Engineer: The target is the TFIIS N-terminal domain of transcription factor IWS1 from Cryptococcus neoformans: EAVKRWLEPLPDKSLPSVGIQKAIFEVLPKMDLDTTTLKECRLGPIVLFYTKTKRVTPAINRQADALVQAWSRPIIKR

The starting design is an 87-residue minibinder: PSMEDNLREMRSVFARVAEETDSPRVRRKAERLRDMVDAMLNGEEVDFDEVIRILTQLILQSSKLSTQFALLQQLANLDRVMKMAAQ

The two are predicted to dock like this:
Amino acid sequence: EAVKRWLEPLPDKSLPSVGIQKAIFEVLPKMDLDTTTLKECRLGPIVLFYTKTKRVTPAINRQADALVQAWSRPIIKR
Amino acid sequence: PSMEDNLREMRSVFARVAEETDSPRVRRKAERLRDMVDAMLNGEEVDFDEVIRILTQLILQSSKLSTQFALLQQLANLDRVMKMAAQ
């Protein structure tokens, strides 16, 4: 078992279905993730990919962008 | 890994969550998900949207980050099952 990160795409493989994508982007902003955890899980680059890819719906692009914005503020997290 | 392998892993995680939680709400959801996975293992059709909905709620109601990550991995496993079922 090489991969323990759930968002890592399979090599040259399809993205998760839309329902799964929606669930992920609903859950992630509500989890209490600190900067160290975000770096260790490599969630930042994966979510950034979802902000830019044309392979997902515009709604998913917007959700991913909102998450990146929220995560960009962990230093001032209150 | 086969569809059955993914389903057995999912079942194992949901059963563990049901056994370990002190929350009746979390336990009921984990047991519901375990039973839906058992139905799939028996060749029955289940509503994947309902599985996603219940799993999402379970993640948000879990208090431990480690449990939340384990459950998020099951969303990835569910996606694999859904794609295999669509083929």
């Amino acid at each position: 078992e090489a991969v323990k990160r759930w968002l890592e795409p399979l090599p040259d493989k399809s993205l998760p279905s839309v329902g799964i994508q929606k669930a992920i982007f609903e859950v992630l902003p509500k989890m209490d993730l600190d900067t160290t955890t975000l770096k260790e899980c490599r969630l930042g680059p994966i979510v950034l990919f979802y902000t830019k890819t044309k392979r997902v719906t515009p709604a998913i692009n917007r959700q991913a962008d909102a998450l990146v914005q929220a995560w960009s503020r962990p230093i001032i997290k209150r | 890994p086969s569809m059955e392998d993914n389903l057995r892993e999912m079942r194992s995680v949901f059963a563990r969550v049901a056994e370990e939680t002190d929350s009746p709400r979390v336990r009921r959801k984990a047991e519901r998900l375990r039973d839906m996975v058992d139905a799939m293992l028996n060749g029955e059709e289940v509503d994947f949207d309902e599985v996603i909905r219940i799993l999402t709620q379970l993640i948000l109601q879990s208090s431990k980050l480690s449990t939340q990550f384990a459950l998020l991995q099951q969303l990835a496993n569910l996606d694999r099952v859904m794609k295999m079922a669509a083929q």

Where do they meet?

Analyst: Binder helices 3 and 4 cover a largely hydrophobic target surface including W6, I20, A23, V27 and M31. At one end, binder D79 and K83 hydrogen-bond to the target loop spanning S14 to S17. All structures and binding changes here are computed predictions, not measurements.

Engineer: Binder L7 has no lasting target contact, I59 meets target V27, and F69 meets target M31, L33, T37 and C41. Tell me what L7→A/I59→A/F69→M does to affinity.

Analyst: It raises predicted affinity, so this mutant becomes the baseline for further mutations. A59 still touches V27, while M69 lies against target K4, W6 and T37. Binder L72 gains target I24. Less bulk may let the helices settle differently, but no single mutation can take credit.

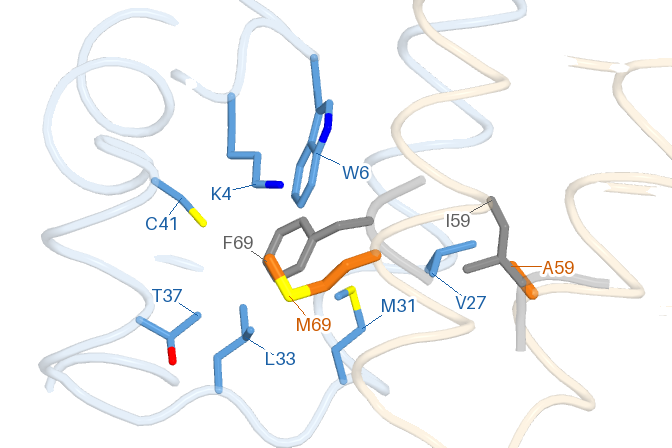
F69→M and I59→A near target W6, V27 and T37, with old side chains gray, new ones orange and target residues blue. Only one of the repeated predictions is pictured each time, with dashes for its possible hydrogen bonds; some don't hold up in repeat predictions, and the text doesn't count them.

Engineer: Binder T56 touches target A23 and E26, L65 touches M31 and L33, and M69 touches K4, W6 and T37. How does T56→Y/L65→M/M69→Q rank?

Analyst: Far below the baseline in predicted binding. No reliable pose emerges. Tyrosine might crowd the target helix, or glutamine might be too polar beside target W6.

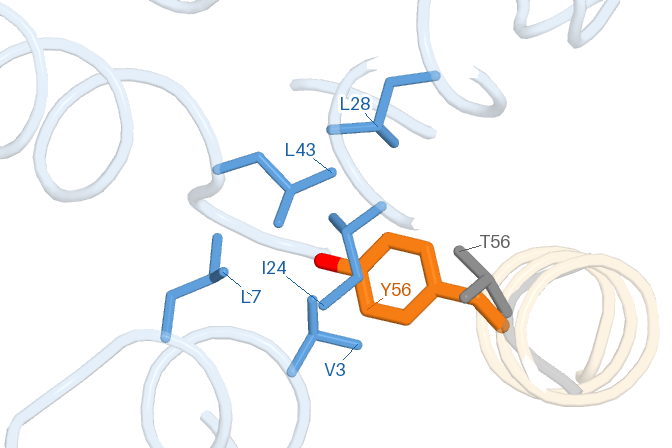
T56→Y with target L7, I24 and L28, the old binder overlaid on the new pose.

Engineer: Binder I52 rests on target G19 and I20, while K83 touches target L10 and hydrogen-bonds to the L15 backbone. What happens with I52→T/M69→I/K83→N?

Analyst: Modelled binding weakens. T52 and N83 only graze the target, the backbone bond disappears, and I69 contacts just target V3. The shorter side chains probably lack reach.

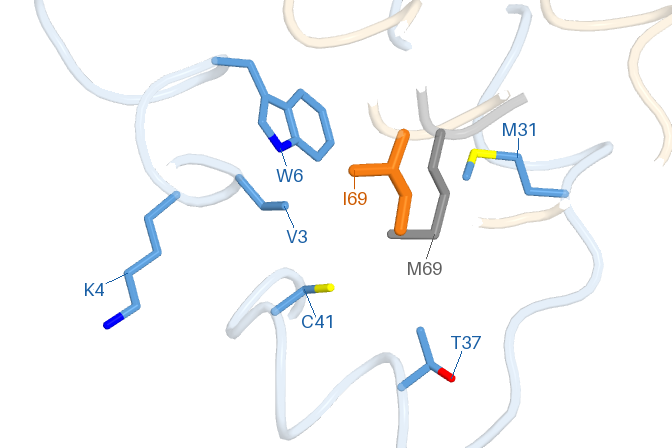
M69→I with target V3, K4, W6 and T37.

Engineer: Binder D22 sits in a loop off the interface. Does binding go down after D22→R?

Analyst: No, it is predicted to stay level, and the baseline stands. R22 also stays clear of the target, which may be why reversing the charge is tolerated.

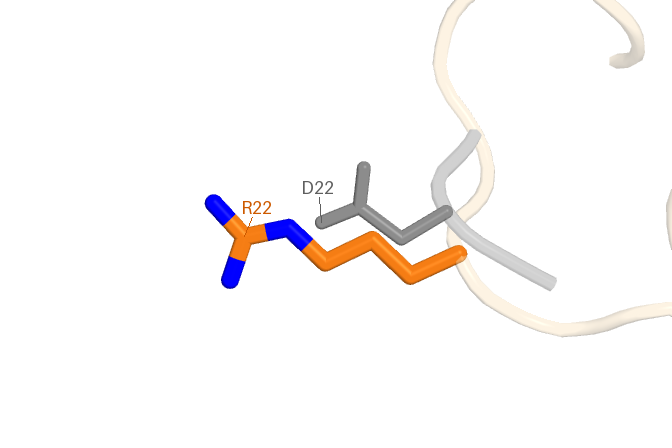
D22→R, with no target residue nearby.

Engineer: Binder L72 nestles among target W6, I24, V27 and M31, and A76 also touches W6. What does I52→L/L72→W/A76→I do to affinity?

Analyst: It lowers predicted affinity sharply, leaving the binder's placement uncertain. Enlarging two side chains that face the same tryptophan plausibly overfills the space, though L52 may contribute.

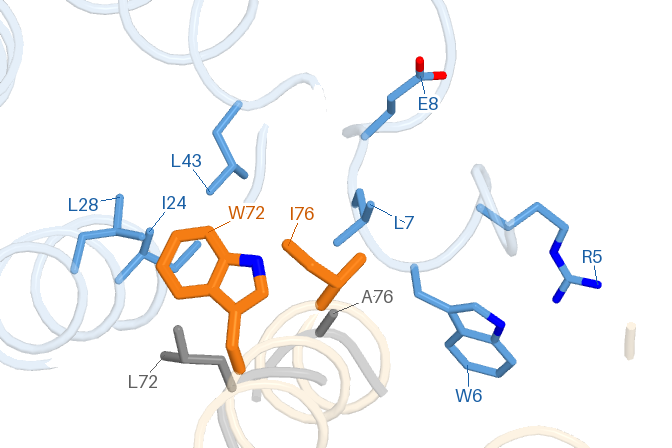
L72→W and A76→I with target W6, I24 and L28.

Engineer: Binder L75 contacts target A23. D79 lies against target P16 and I20 and hydrogen-bonds to the S17 backbone and side chain. Where does L75→V/A76→D/D79→H rank?

Analyst: Far below the baseline, with no dependable predicted pose. Histidine probably cannot reproduce aspartate's hydrogen bonds, and D76 would put a charge against target W6.

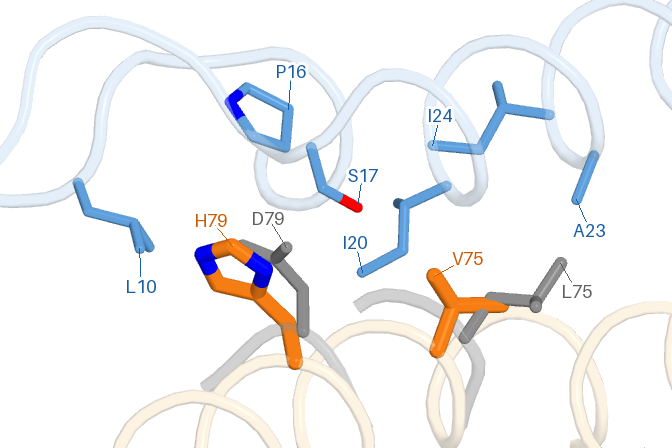
D79→H and L75→V with target P16, S17, I20 and A23.

Engineer: A39, in binder helix 2, makes no persistent target contact. What happens if we go with A39→R?

Analyst: Predicted binding improves slightly, making this the baseline. R39 does not engage the target either, so contacts don't explain the gain.

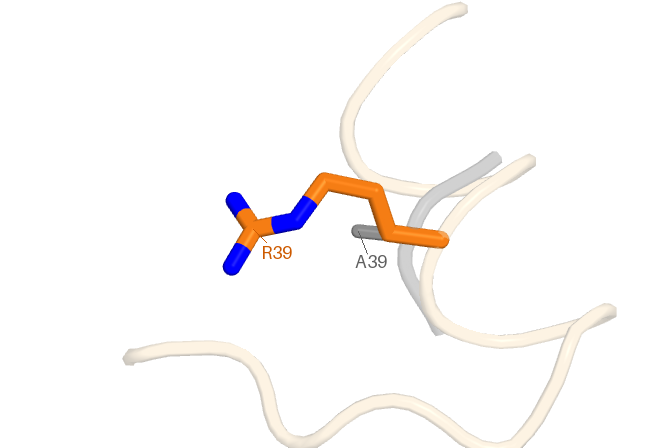
A39→R, with no target residue close enough to show.

Engineer: Binder A15 and E19 in helix 1, and Q61 in helix 3, lie outside the interface. Does A15→V/E19→R/Q61→D reduce binding?

Analyst: No, computed binding stays about level, and the mutant is set aside. The new side chains also miss the target, which probably explains the tolerance.

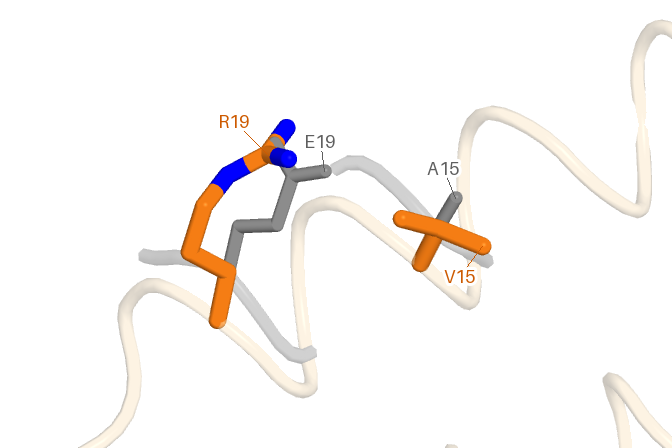
A15→V and E19→R, with no target residue in range.

Engineer: Binder A59 touches target V27, while M69 and L72 share target W6. Tell me what A59→I/M69→W/L72→M does to affinity.

Analyst: It lowers it, by the prediction. I59 keeps V27 and W69 spreads over target M31, L33, C41 and L43, but M72 misses target I24, and binder Q73 loses a hydrogen bond to W6. The large ring may gain its contacts at its neighbors' expense.

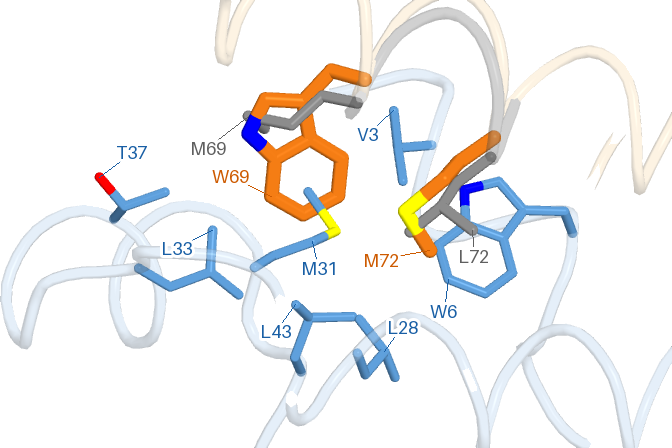
M69→W and L72→M with target W6, M31, L33 and L43.

Engineer: Binder I52 and M82 both touch target I20, and L75 touches A23. How should I52→Y/L75→V/M82→Q be ranked?

Analyst: Far below the baseline for expected binding. The pose is unresolved, but tyrosine may be too large against target G19, while valine and glutamine offer less hydrophobic surface.

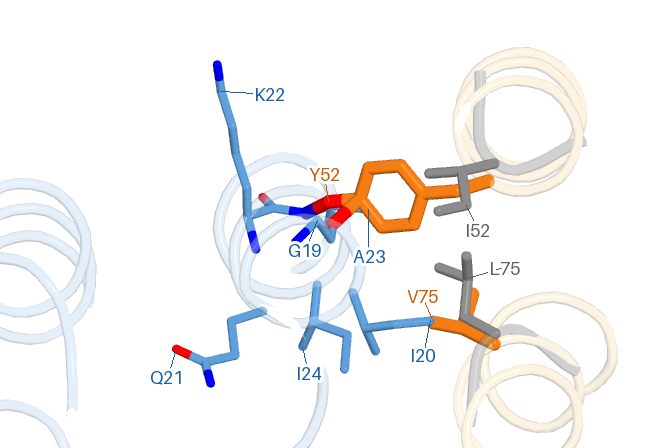
I52→Y and L75→V with target G19, I20 and A23.

Engineer: Binder L65 covers target M31 and L33, and D79 holds target S17. What happens with L65→R/L75→V/D79→M?

Analyst: Predicted binding gets much weaker, without a trustworthy arrangement. Methionine cannot replace aspartate's hydrogen bonds, and arginine likely suits the hydrophobic patch poorly. The share due to L75→V is unclear, since it has not appeared alone.

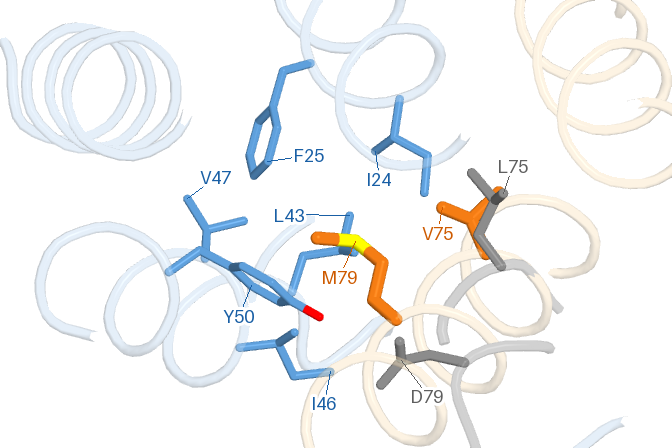
D79→M and L75→V with target I24, F25 and Y50, the old binder superimposed on the new pose.

Engineer: I54, in binder helix 3, has no regular target partner. Does binding drop after I54→V?

Analyst: No, it stays level in the prediction, so the baseline keeps I54. Binder M82 loses target I20, but V54 remains off the interface, where losing one carbon seems to matter little.

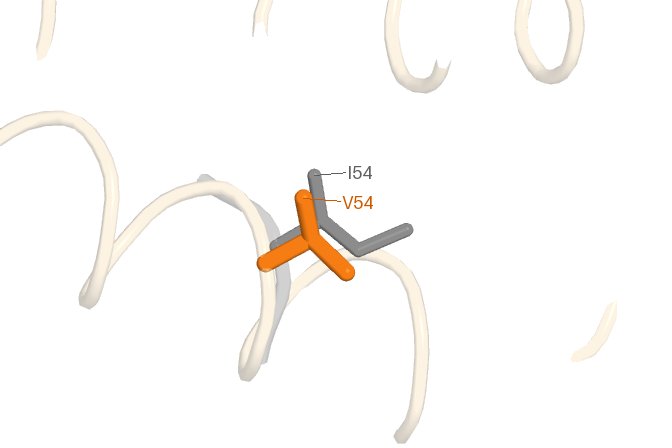
I54→V, with no target residue nearby.

Engineer: Binder N6, in helix 1, lacks stable target contacts, as do D22 and Q61. What does N6→Y/D22→R/Q61→D do to affinity?

Analyst: It raises predicted affinity, and all three enter the baseline. None engages the target, although binder R80 now reaches target L10, so the effect may be indirect. D22→R and Q61→D appeared in neutral mutants, which suggests a role for Y6 without isolating it.

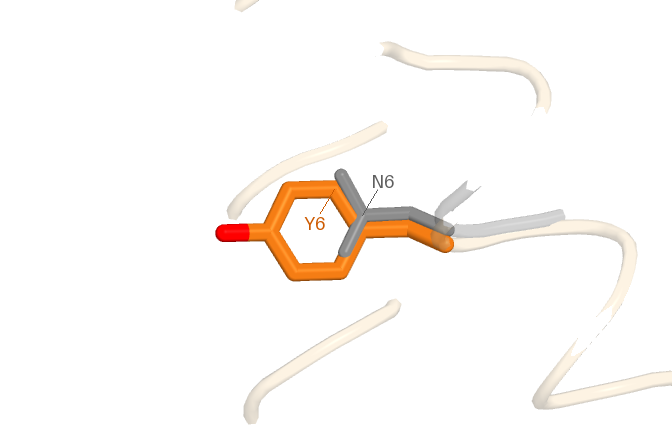
N6→Y, with no target residue close enough to show.

Engineer: Binder Q68 leans on target M31, M69 on W6 and T37, and K83 bonds to the L15 backbone. Where does Q68→M/M69→Y/K83→V rank?

Analyst: Far below the baseline, and the predicted placement is unreliable. Valine's side chain cannot donate lysine's hydrogen bond, and a rigid ring may fit position 69 less well than flexible methionine.

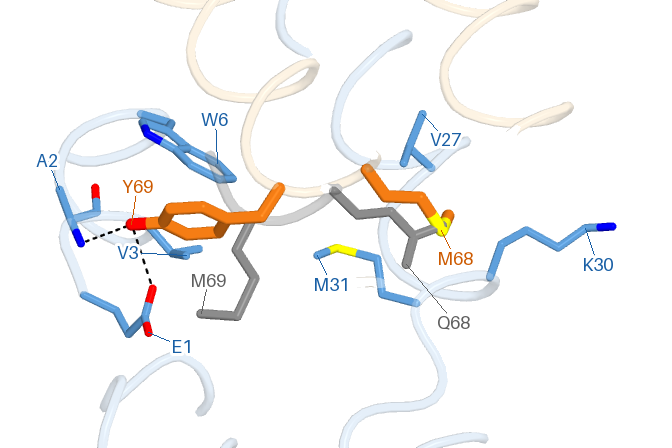
M69→Y and Q68→M with target V3, W6, K30 and M31.

Engineer: Binder I52 sits against target G19 and I20. What happens with I52→L alone?

Analyst: Modelled binding gets weaker. L52 keeps both partners, but binder T56, L65 and L72 lose target E26, L33 and L28, respectively. Moving the side chain's branch point may shift how the whole binder sits.

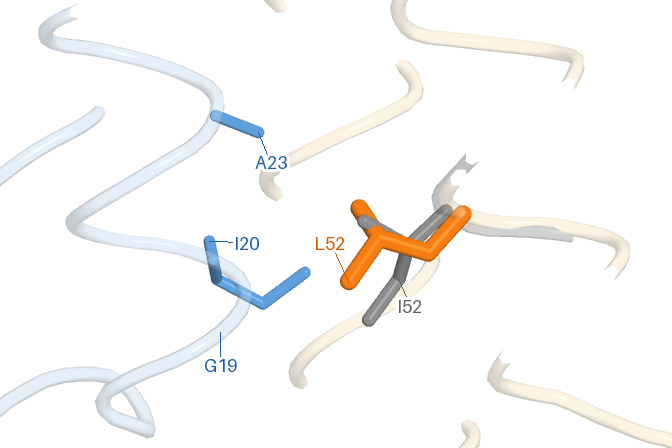
I52→L with target G19, I20 and A23.

Engineer: Binder Q73 hydrogen-bonds to target W6. Does binding go down after Q73→I?

Analyst: Yes, steeply in the prediction. I73 touches target W6 and L7 but cannot make that bond. Binder M69 and L72 also lose W6, and D79 loses its bond to the target S17 side chain. Glutamine probably positions the tryptophan for the surrounding packing.

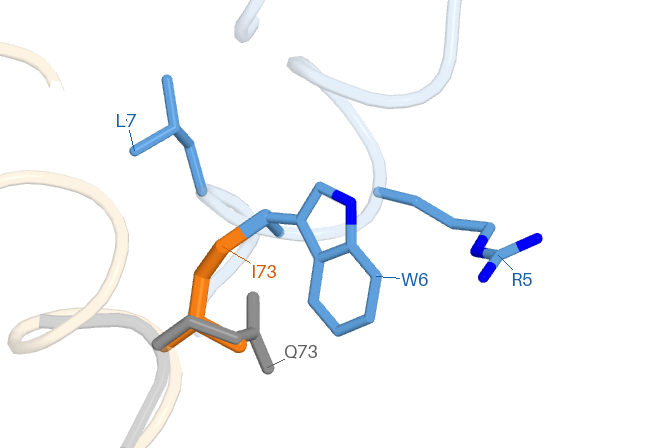
Q73→I with target R5, W6 and L7.

Engineer: Binder L72 fills the hydrophobic center, L75 meets target A23, and K83 meets target L10 and L15. Tell me what L72→M/L75→M/K83→W does to affinity.

Analyst: It leaves predicted affinity roughly unchanged, so the baseline stays. M72 retains leucine's partners and M75 adds target I24. W83 gives up the L15 bond but lies along target L10, P11 and D12, hydrogen-bonding to D12. Methionine apparently mimics leucine, and tryptophan's new contacts may offset its loss.

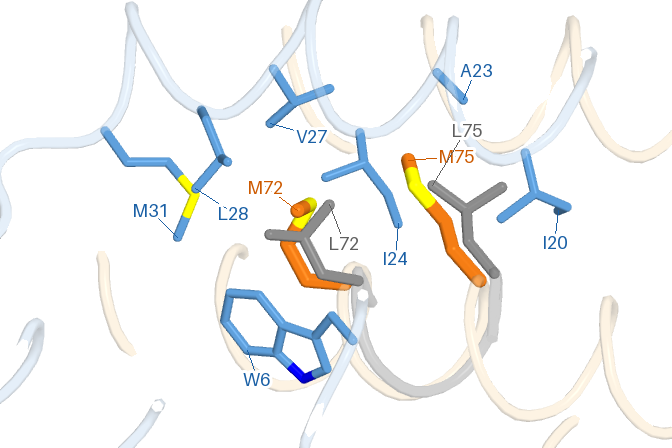
L72→M and L75→M with target W6, A23, I24 and V27.

Engineer: Binder A59, D79 and R80 contact target V27, S17 and L10, respectively. How does A59→L/D79→Q/R80→M rank?

Analyst: Far below the baseline in computed binding. L59 keeps V27, M80 only brushes L10, and Q79 bonds to the S17 backbone but not its side chain. Longer, neutral glutamine may match this loop poorly, though the other mutations could matter too.

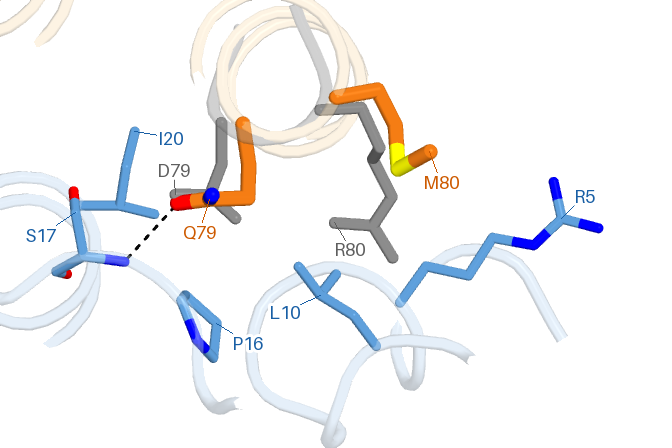
D79→Q and R80→M with target L10, P16, S17 and I20.

Engineer: Binder Q57 skims target E26, while D79 and R80 face target S17 and L10. What happens with Q57→K/D79→L/R80→L?

Analyst: Predicted binding gets far weaker, and no credible pose remains. Leucine's inability to hydrogen-bond to S17 is a plausible cause, since every mutant replacing D79 fares badly, though each carries other mutations.

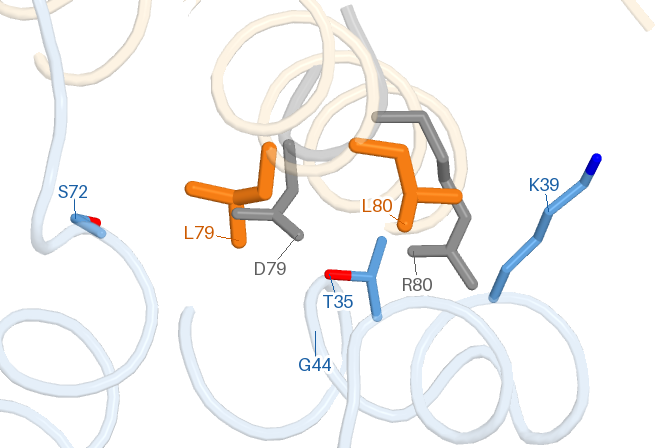
D79→L and R80→L with target T35, K39, G44 and S72, the old binder overlaid on the new pose.

Engineer: Which design comes out best?

Analyst: The one carrying N6→Y/L7→A/D22→R/A39→R/I59→A/Q61→D/F69→M. Its predicted binding is far better than the starting design's, and its interface is modelled with moderate confidence: PSMEDYAREMRSVFARVAEETRSPRVRRKAERLRDMVDRMLNGEEVDFDEVIRILTQLALDSSKLSTQMALLQQLANLDRVMKMAAQ

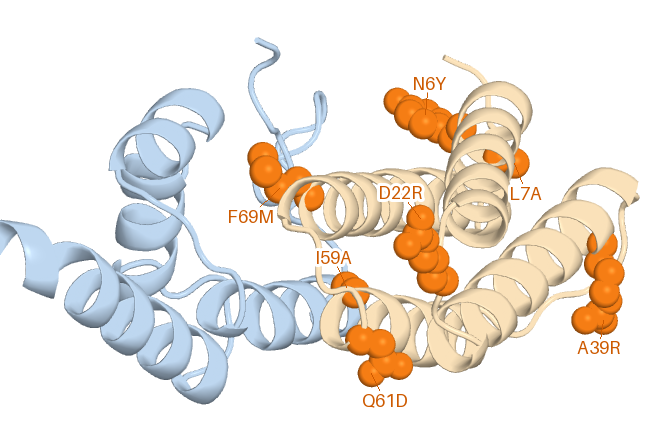
The final complex, with the target pale blue, the binder pale orange and side chains that differ from the start as orange spheres.

Engineer: What does this target want from a binder?

Analyst: The predictions favor moderately sized hydrophobic side chains along binder helices 3 and 4. That means isoleucine at 52 against target G19 and I20, methionine at 69 beside target W6, and leucine or possibly methionine at 72 and 75 over the target helix. The best design has small alanines at 59 and 76.

They also favor specific polar partners: binder Q73 for target W6 and, on less direct evidence, binder D79 for target S17. Position 83 accommodates lysine or tryptophan, both able to hydrogen-bond to the target loop. Mutations outside the interface can help, for unclear reasons.

They argue against leucine at 52 and against trading those hydrogen bonds for hydrophobic contact. Bulky aromatics at 52, 56, 69 or 72 also look best avoided, although that evidence comes only from combined mutations.